The target was a CopY family transcriptional regulator from unclassified Chloroflexota, possibly a single domain of it: MPDQGGTPPGPHEPAIEDVLGPLGAAVMREVWARGEASVSTVVEALNDERPRPLAYTTVMTIMARLFERGFLERERRGRQHVYRAAGDEASLIETMGGQAVDRLLARYGATALRRFAHRLADADPDLRDQILELASRRTR

The starting design was a minibinder of 94 residues: SGDADAVDAAWFLRPDSIMSTFERETERFERVAGAALDRLLELRRKGPRMTPAERAEAEALLDFIADEIARYSNIVRDLVEAMRELRREHAAAR

Predicted structure:
């Protein structure tokens, strides 16, 4: 099993970029680093040295979406919202890991098929072989 | 500065329908293929005493189970590929 210590994740471990994409991850990293941030603050931070600046409305949409999906919390202060992360990186990745999701889909699909094949083999191994041969001809 | 931003925003804004579809289709497979297998095994216990109608039913159940296995296998492959496509679109936005 991979080491879960303070080292950066390896190529096969999920990272926040796998869950949110690079722009969503960049937004979360700015909010984590600052504790809290307005949309303006995140736009300025992300646009530092970018060859093509991000539009304010793009960053606002991403932050509102992160709030709607539970990654950010927000509080109204005056005329604008101040956003705060709903949890640390490890907790959010554990809940919503994108790369882990496709591996889980493949593994759980194989597990369901394996359980069914085991039922067949326990009942009648010749039946199992017959059914799986027919199924393989119909599988893409 | 619109194209990369648009791809990143679209990537994040997609719904979580892939996991919902996977969970629904797995439950359906286990329920439907399992029930068909229960009936097939019930008929097979009769052996030579199956009527011609029961033998026809057993053949149809065998074929149906093979179809359900293939259908489920193809759905899982399609969902895994859909997740991989999301990641590729994301990587290409850089």
């Amino acid at each position: 099993m991979p080491d879960q210590g303070g080292t950066p994740p390896g190529p096969h471990e999920p990272a926040i970029e796998d869950v949110l994409g690079p722009l969503g991850a960049a937004v979360m990293r700015e909010v984590w680093a600052r504790g809290e941030a307005s949309v303006s603050t995140v736009v300025e931070a992300l646009n530092d040295e970018r060859p093509r600046p991000l539009a304010y409305t793009t960053v606002m949409t991403i932050m509102a979406r992160l709030f709607e999906r539970g990654f950010l919390e927000r509080e109204r202060r005056g005329r604008q919202h101040v956003y705060r992360a709903a949890g640390d990186e490890a907790s959010l990745i554990e809940t919503m890991g994108g790369q882990a999701v496709d591996r889980l889909l493949a593994r759980y699909g194989a597990t369901a098929l394996r359980r069914f094949a085991h039922r067949l083999a326990d009942a009648d191994p010749d039946l199992r072989d017959q059914i799986l041969e027919l199924a393989s001809r119909r599988t893409r | 500065s619109g194209d990369a931003d648009a791809v990143d925003a679209a990537w994040f804004l997609r719904p979580d329908s892939i996991m919902s579809t996977f969970e629904r289709e797995t439950e359906r497979f286990e329920r439907v293929a399992g029930a068909a297998l229960d009936r097939l095994l019930e008929l097979r216990r009769k052996g030579p005493r199956m009527t011609p109608a029961e033998r026809a039913e057993a053949e149809a159940l065998l074929d149906f189970i093979a179809d359900e296995i293939a259908r489920y296998s193809n759905i899982v492959r399609d969902l895994v590929e859909a997740m991989r496509e999301l990641r590729r679109e994301h990587a290409a936005a850089r």

The site was mostly helical. The binder's two helices lay along the target from Val101 to Arg140, a stretch that mixed nonpolar residues, such as Leu105, Phe116 and Ile131, with charged ones, such as Arg115, Arg119 and Arg138. The beginning of the binder's first helix reached a second target patch around Leu20, Leu23 and Arg65. Every structure and binding effect described here was predicted by computation, not measured. Each mutant was made from the template, meaning the best design up to that point, and all edits were in the binder.

Changing isoleucine 69 to lysine, in the second helix, was predicted to be very harmful. The isoleucine had rested against the target's Phe116 and Ala135, and the mutant could not be placed reliably on the target. The likely cause was the cost of bringing a charge into nonpolar surroundings.

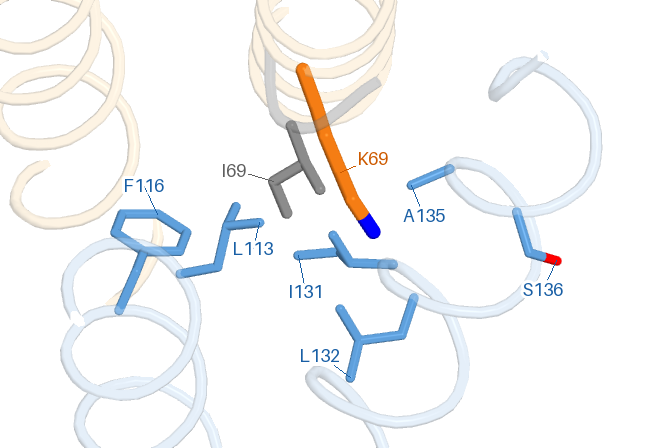
Isoleucine 69 to lysine, with the old side chain in gray, the new one in orange, and target residues including Phe116, Ile131 and Ala135 in blue. Only one of the repeated predictions is pictured each time, with dashes for its possible hydrogen bonds; the text goes by what most predictions agree on, which may be fewer bonds.

Methionine 83 to glutamine, farther along that helix, was expected to enhance affinity, and this mutant became the template. Methionine had touched the target's Val101 and Asp102, whereas glutamine kept only Val101. The binder shifted and gave up some contacts around the target's Leu20. A polar amide may suit this partly charged neighborhood, but the contacts alone did not explain the gain.

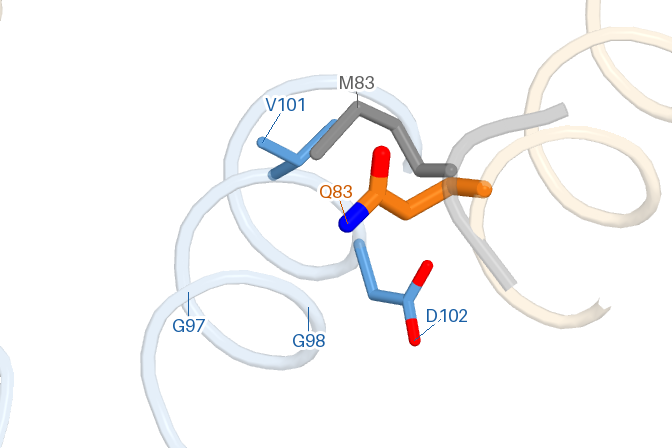
Methionine 83 to glutamine, beside the target's Gly98, Val101 and Asp102.

With alanine 33 to tyrosine, in the first helix, predicted affinity decreased sharply. Alanine's methyl group had sat against the target's Phe116, and no dependable model of the complex emerged with tyrosine. There was probably too little room for a ring.

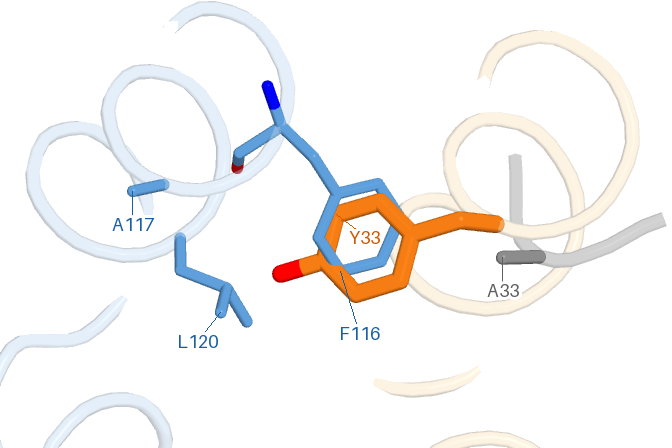
Alanine 33 to tyrosine, near the target's Phe116, Ala117 and Leu120.

One turn along, leucine 37 to tyrosine underperformed badly in silico. Leucine had nestled among the target's Phe116, Arg119 and Leu120, while the mutant's placement was uncertain. A longer, rigid side chain with a polar tip may fit poorly in a space that accepts leucine.

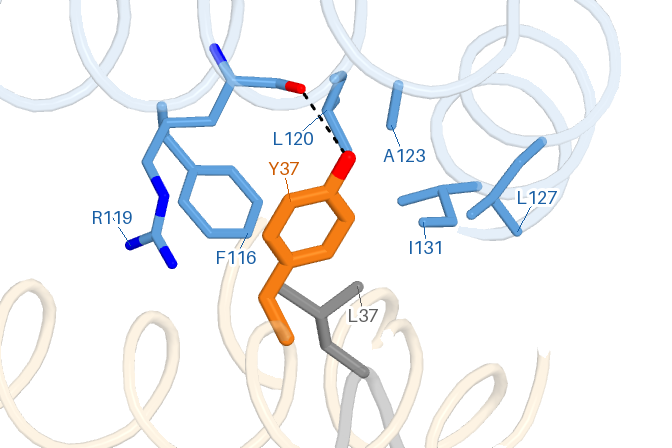
Leucine 37 to tyrosine, among the target's Phe116, Arg119 and Leu120.

Asparagine 74 to tyrosine, in the second helix, was predicted to diminish binding greatly. Asparagine had lain against the target's Thr139 and Arg140 and formed a hydrogen bond to the Arg140 backbone. The mutant had no convincing bound arrangement, which suggested that tyrosine could not replace the short amide in holding the target's tail.

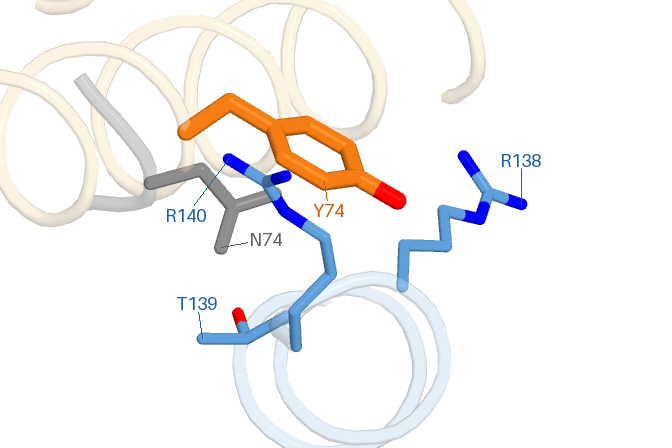
Asparagine 74 to tyrosine, next to the target's Arg138, Thr139 and Arg140.

Leucine 62 to isoleucine, early in the second helix, outperformed the template in silico and was carried forward with Gln83. Leucine had met the target's Leu127, Gln130 and Ile131, and isoleucine retained the first two. With no new contact to account for the gain, one possibility was that branching nearer the backbone gave a better nonpolar fit.

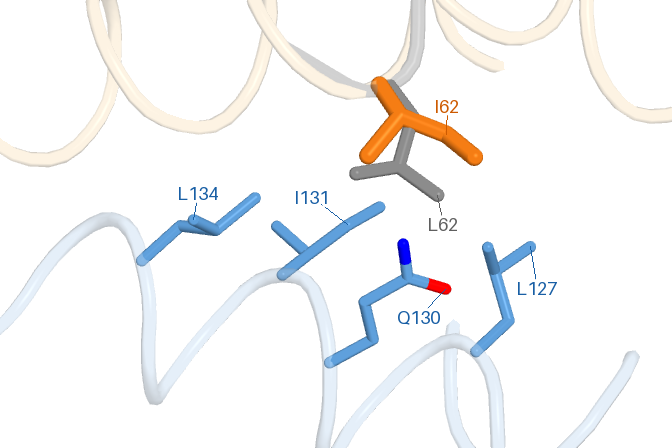
Leucine 62 to isoleucine, with the target's Leu127, Gln130, Ile131 and Leu134.

At the same position, isoleucine 62 to lysine was expected to reduce affinity. Lysine reached the target's Leu127 and Ile131 and donated a hydrogen bond to Gln130, while the binder's Arg14 and His90 lost contacts elsewhere. The new bond apparently did not repay the cost of a charge beside hydrophobic residues.

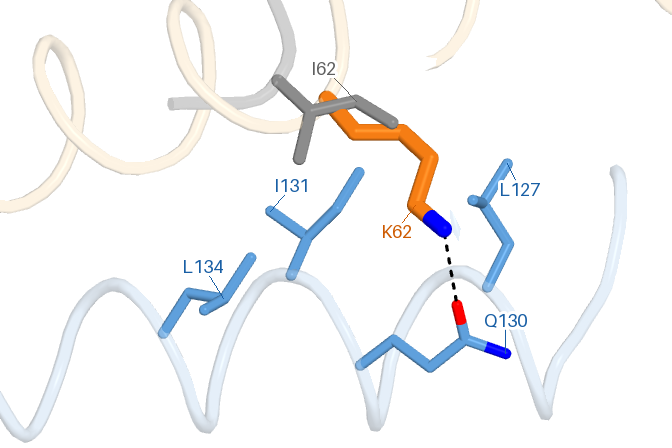
Isoleucine 62 to lysine, with the target's Leu127, Gln130, Ile131 and Leu134.

Alanine 33 to methionine was predicted to be harmful. Methionine still touched the target's Phe116, but the binder's nearby Phe29 no longer did, and contacts gained by its Trp11 and Ala70 did not compensate. Crowding would explain both edits at this position, with flexible methionine easier to accommodate than tyrosine.

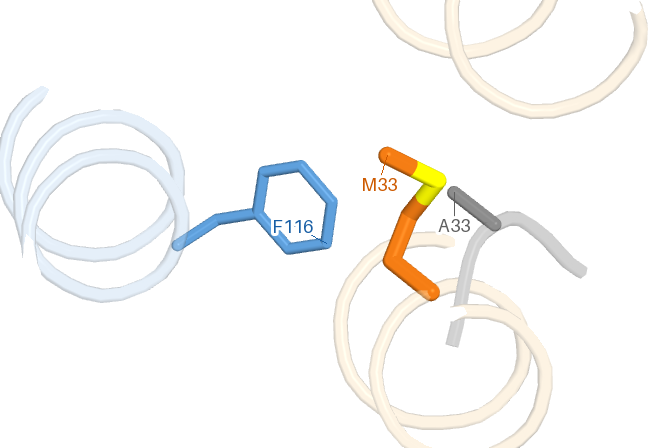
Alanine 33 to methionine, beside the target's Phe116.

The next mutant combined leucine 37 to tyrosine with serine 73 to glycine, and predicted affinity decreased steeply. This time Tyr37 was modelled against the same target residues as leucine. Glycine lost serine's marginal contact with the target's Leu113 and Thr139, and the binder's Val80 left the target's Leu105. Glycine can destabilize a helix, but its share was unclear because Tyr37 alone had already fared very poorly.

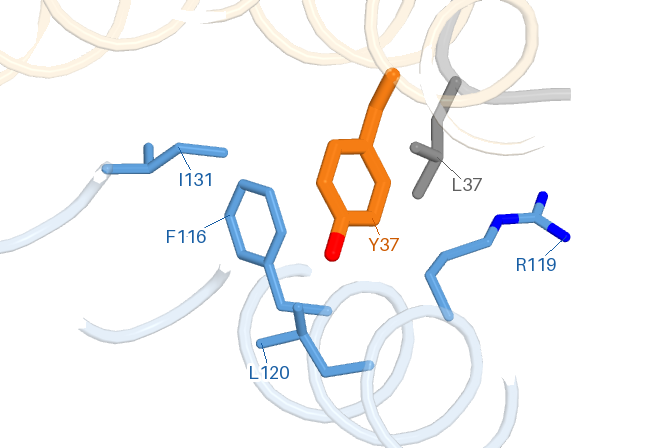
Leucine 37 to tyrosine, with the target's Phe116, Arg119, Leu120 and Ile131.

Arginine 77 to glutamate, in the second helix, was predicted to be harmless but no better, so the template stayed. Arginine had leaned on the target's Arg140 and bonded to its backbone. Glutamate found no lasting partner despite its complementary charge. Contacts changed elsewhere too, and a new salt bridge from the binder's Asp5 to the target's Arg50 may have offset the loss.

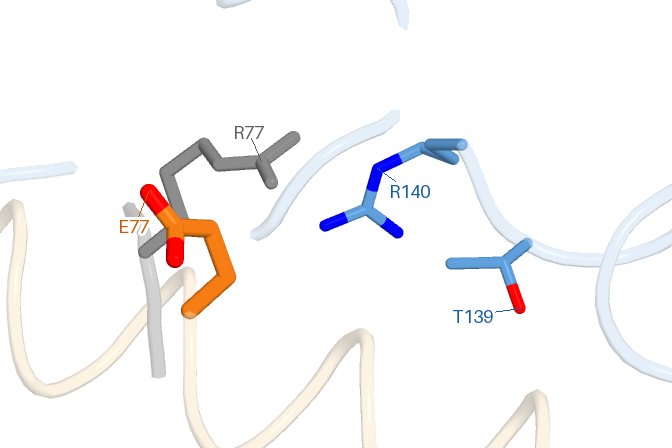
Arginine 77 to glutamate, near the target's Thr139 and Arg140.

At the binder's C terminus, arginine 94 to tyrosine left predicted affinity about the same and was not retained. Arginine had only grazed the target's Ala90 and Glu94. The binder shifted and tyrosine made no persistent contact, consistent with a chain end that contributed little.

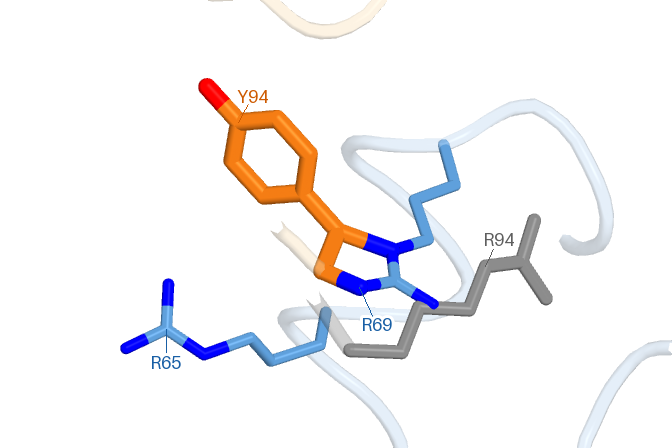
Arginine 94 to tyrosine, shown with the target's Arg65 and Arg69.

Histidine 90 to aspartate, late in the second helix, performed much like the template in silico and was not adopted. Histidine had touched the target's Pro14 and Ile93, while aspartate held on to neither. Those peripheral contacts seemed dispensable.

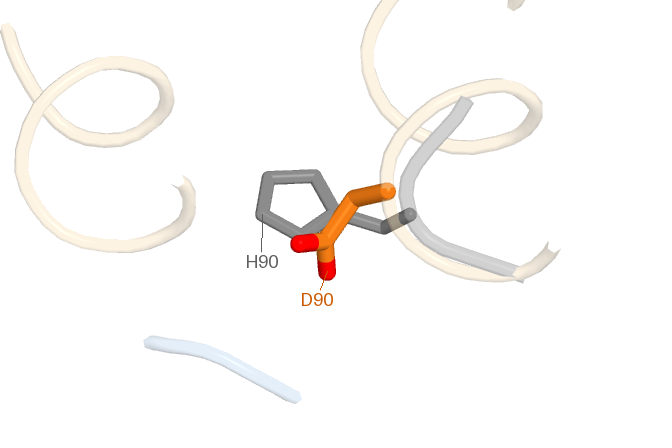
Histidine 90 to aspartate, with no target residue near enough to draw.

Phenylalanine 22 to leucine, together with arginine 87 to asparagine, was predicted to boost binding, and both edits entered the template. In the first helix, Leu22 kept the target's Leu105 and Tyr108 but released Gly109. In the second, Asn87 preserved arginine's contact with the target's Gly98 and added a hydrogen bond to its backbone. The binder resettled, bringing its Ile18 and Met19 against the target's Leu105. Better nonpolar packing may have helped, but neither edit was tested alone.

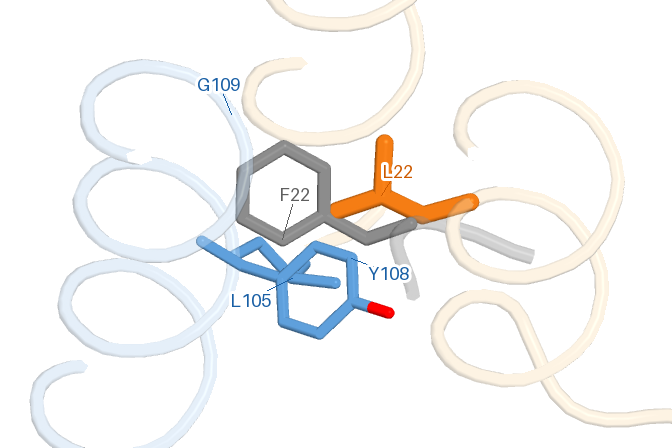
Phenylalanine 22 to leucine, beside the target's Leu105, Tyr108 and Gly109.

A mutant carrying serine 1 to aspartate and methionine 19 to serine underperformed in silico. At the previously unengaged N terminus, Asp1 made a backbone hydrogen bond to the target's Arg52. Ser19 touched the target's Leu104 in place of methionine's partners, Leu105 and Tyr108, and the binder's Ile18 and Leu22 also slid off Leu105. Uncovering that leucine was a plausible cause, although the two edits could not be separated.

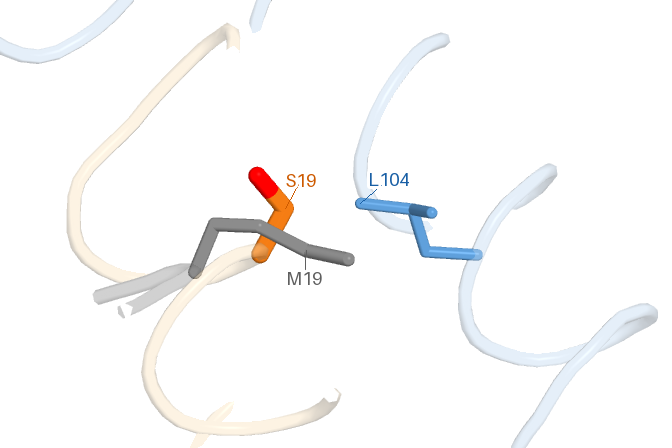
Methionine 19 to serine, near the target's Leu104.

Pairing alanine 33 to tyrosine with leucine 41 to tyrosine was expected to reduce affinity severely. These first-helix positions kept their respective target partners, Phe116 and Ala123, and both gained hydrogen bonds to the target's backbone. However, the binder moved, and its Ile18 and Met19 lost the target's Leu105. The bulky rings may have displaced the helix. Since Tyr33 alone had been very unfavorable, the effect of Tyr41 remained unknown.

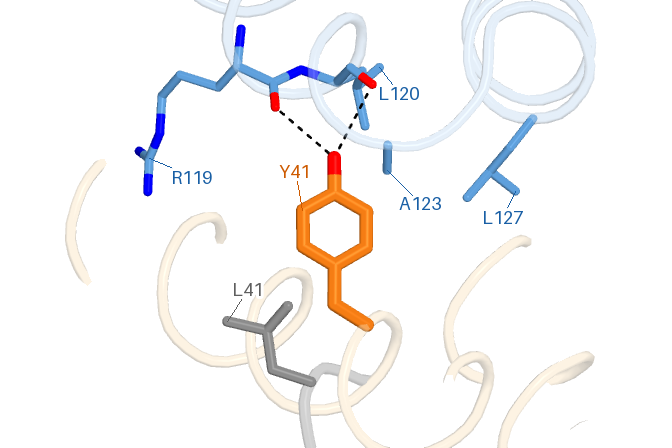
Leucine 41 to tyrosine, with the target's Arg119, Leu120, Ala123 and Leu127.

Arginine 94 to glutamate made no appreciable difference to predicted affinity, and the template was unchanged. The binder's Arg94 had by now formed a salt bridge with the target's Glu94, which vanished in the repositioned mutant. Ion pairs at flexible chain ends often add little, as seemed true here.

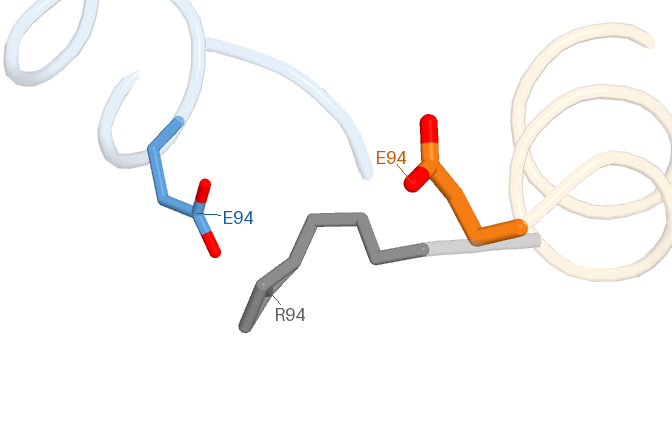
Arginine 94 to glutamate in the binder, shown with the target's Glu94.

Glutamate 30 to leucine and aspartate 78 to threonine were jointly predicted to diminish binding. The two acids, one on each helix, had formed salt bridges with the target's Arg115 and Arg140, respectively. Leu30 merely brushed the target's Ala112 and Phe116, Thr78 had no stable partner, and the binder shifted. At least one of those charge pairs probably mattered.

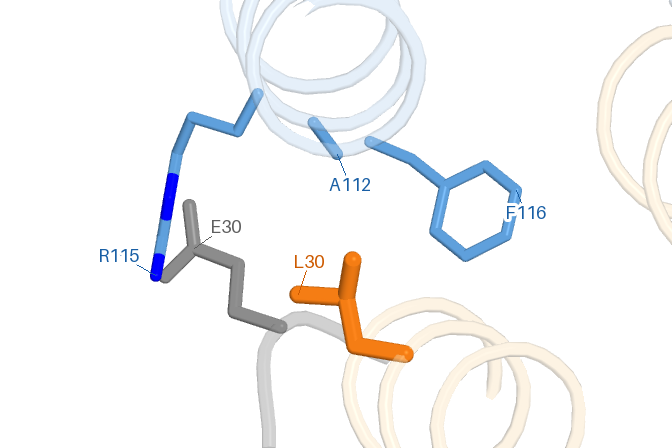
Glutamate 30 to leucine, near the target's Ala112, Arg115 and Phe116.

With proline 15 to threonine, in the first helix, predicted affinity increased greatly, and the edit joined the template. Proline had made no sustained target contact, whereas threonine lay against the target's Val101. The binder's Asp5 gained contacts with the target's Arg50 and Leu54, and its Asp16 with the target's Arg65, although its Met19 and Asn87 lost the target's Tyr108 and Gly98. Proline lacks the backbone hydrogen that helices use for bonding, so replacing it may have let this segment settle against the target.

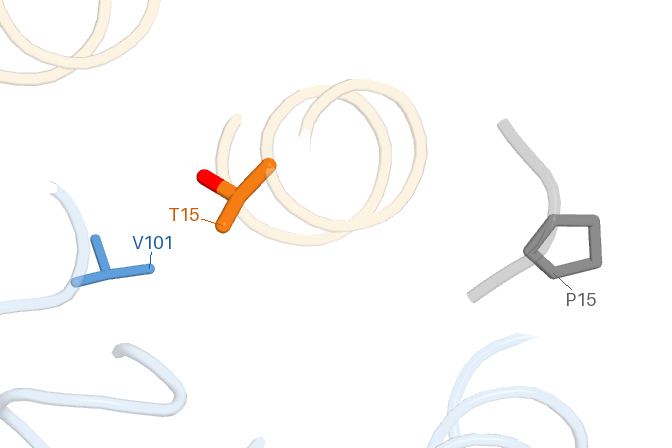
Proline 15 to threonine, beside the target's Val101.

A turn earlier, phenylalanine 12 to histidine was predicted to be harmful. Phenylalanine had fitted among the target's Gly24, Ile62, Arg65 and Leu66. Histidine maintained none of these contacts, and the binder's Asp5 lost the target's Arg50 and Leu54. The smaller, more polar ring was presumably a poor match for this largely hydrophobic patch.

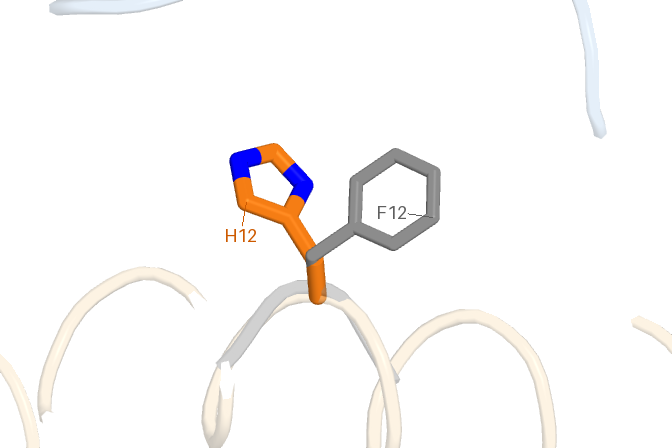
Phenylalanine 12 to histidine, with no target residue close enough to show.

The best design overall carried Thr15, Leu22, Ile62, Gln83 and Asn87, and far outperformed the starting design in silico: SGDADAVDAAWFLRTDSIMSTLERETERFERVAGAALDRLLELRRKGPRMTPAERAEAEALIDFIADEIARYSNIVRDLVEAQRELNREHAAAR

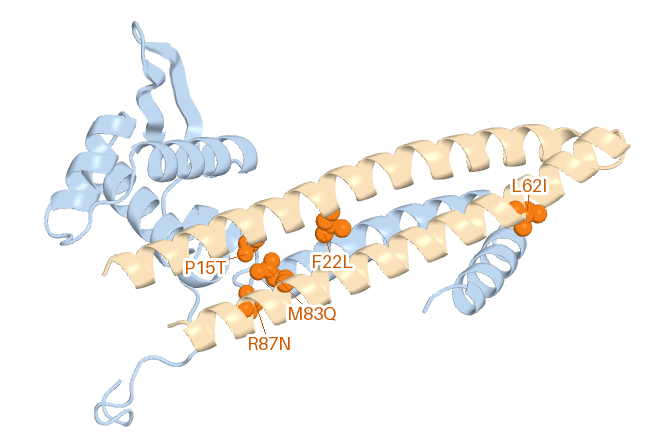
The whole final complex, with the target in pale blue, the binder in pale orange, and side chains that differ from the start as orange spheres.

In this confidently modelled complex, the predictions favored a long nonpolar face with closely matched side chain sizes. Around the target's Phe116, that meant a small alanine at binder position 33, leucine at 37 and isoleucine at 69. They also favored isoleucine at 62 beside the target's Leu127, and phenylalanine at 12 against the target's Ile62 and Leu66. Near the target's Val101, threonine was preferred to proline at 15, and glutamine to methionine at 83. Support for the binder's Met19 and Leu22 over the target's Leu105, and for its Asn87, came only from paired edits.

Among polar contacts, the predictions favored keeping the binder's Asn74 at the target's tail, and its acids at 30 and 78, tested together, opposite target arginines. Binder positions 77, 90 and 94 tolerated the changes tried. The edits to avoid were extra bulk at 33, tyrosine at 37 or 74, lysine at 62 or 69, and histidine at 12. Added hydrogen bonds did not by themselves raise predicted affinity, which appeared to depend more on preserving the nonpolar fit.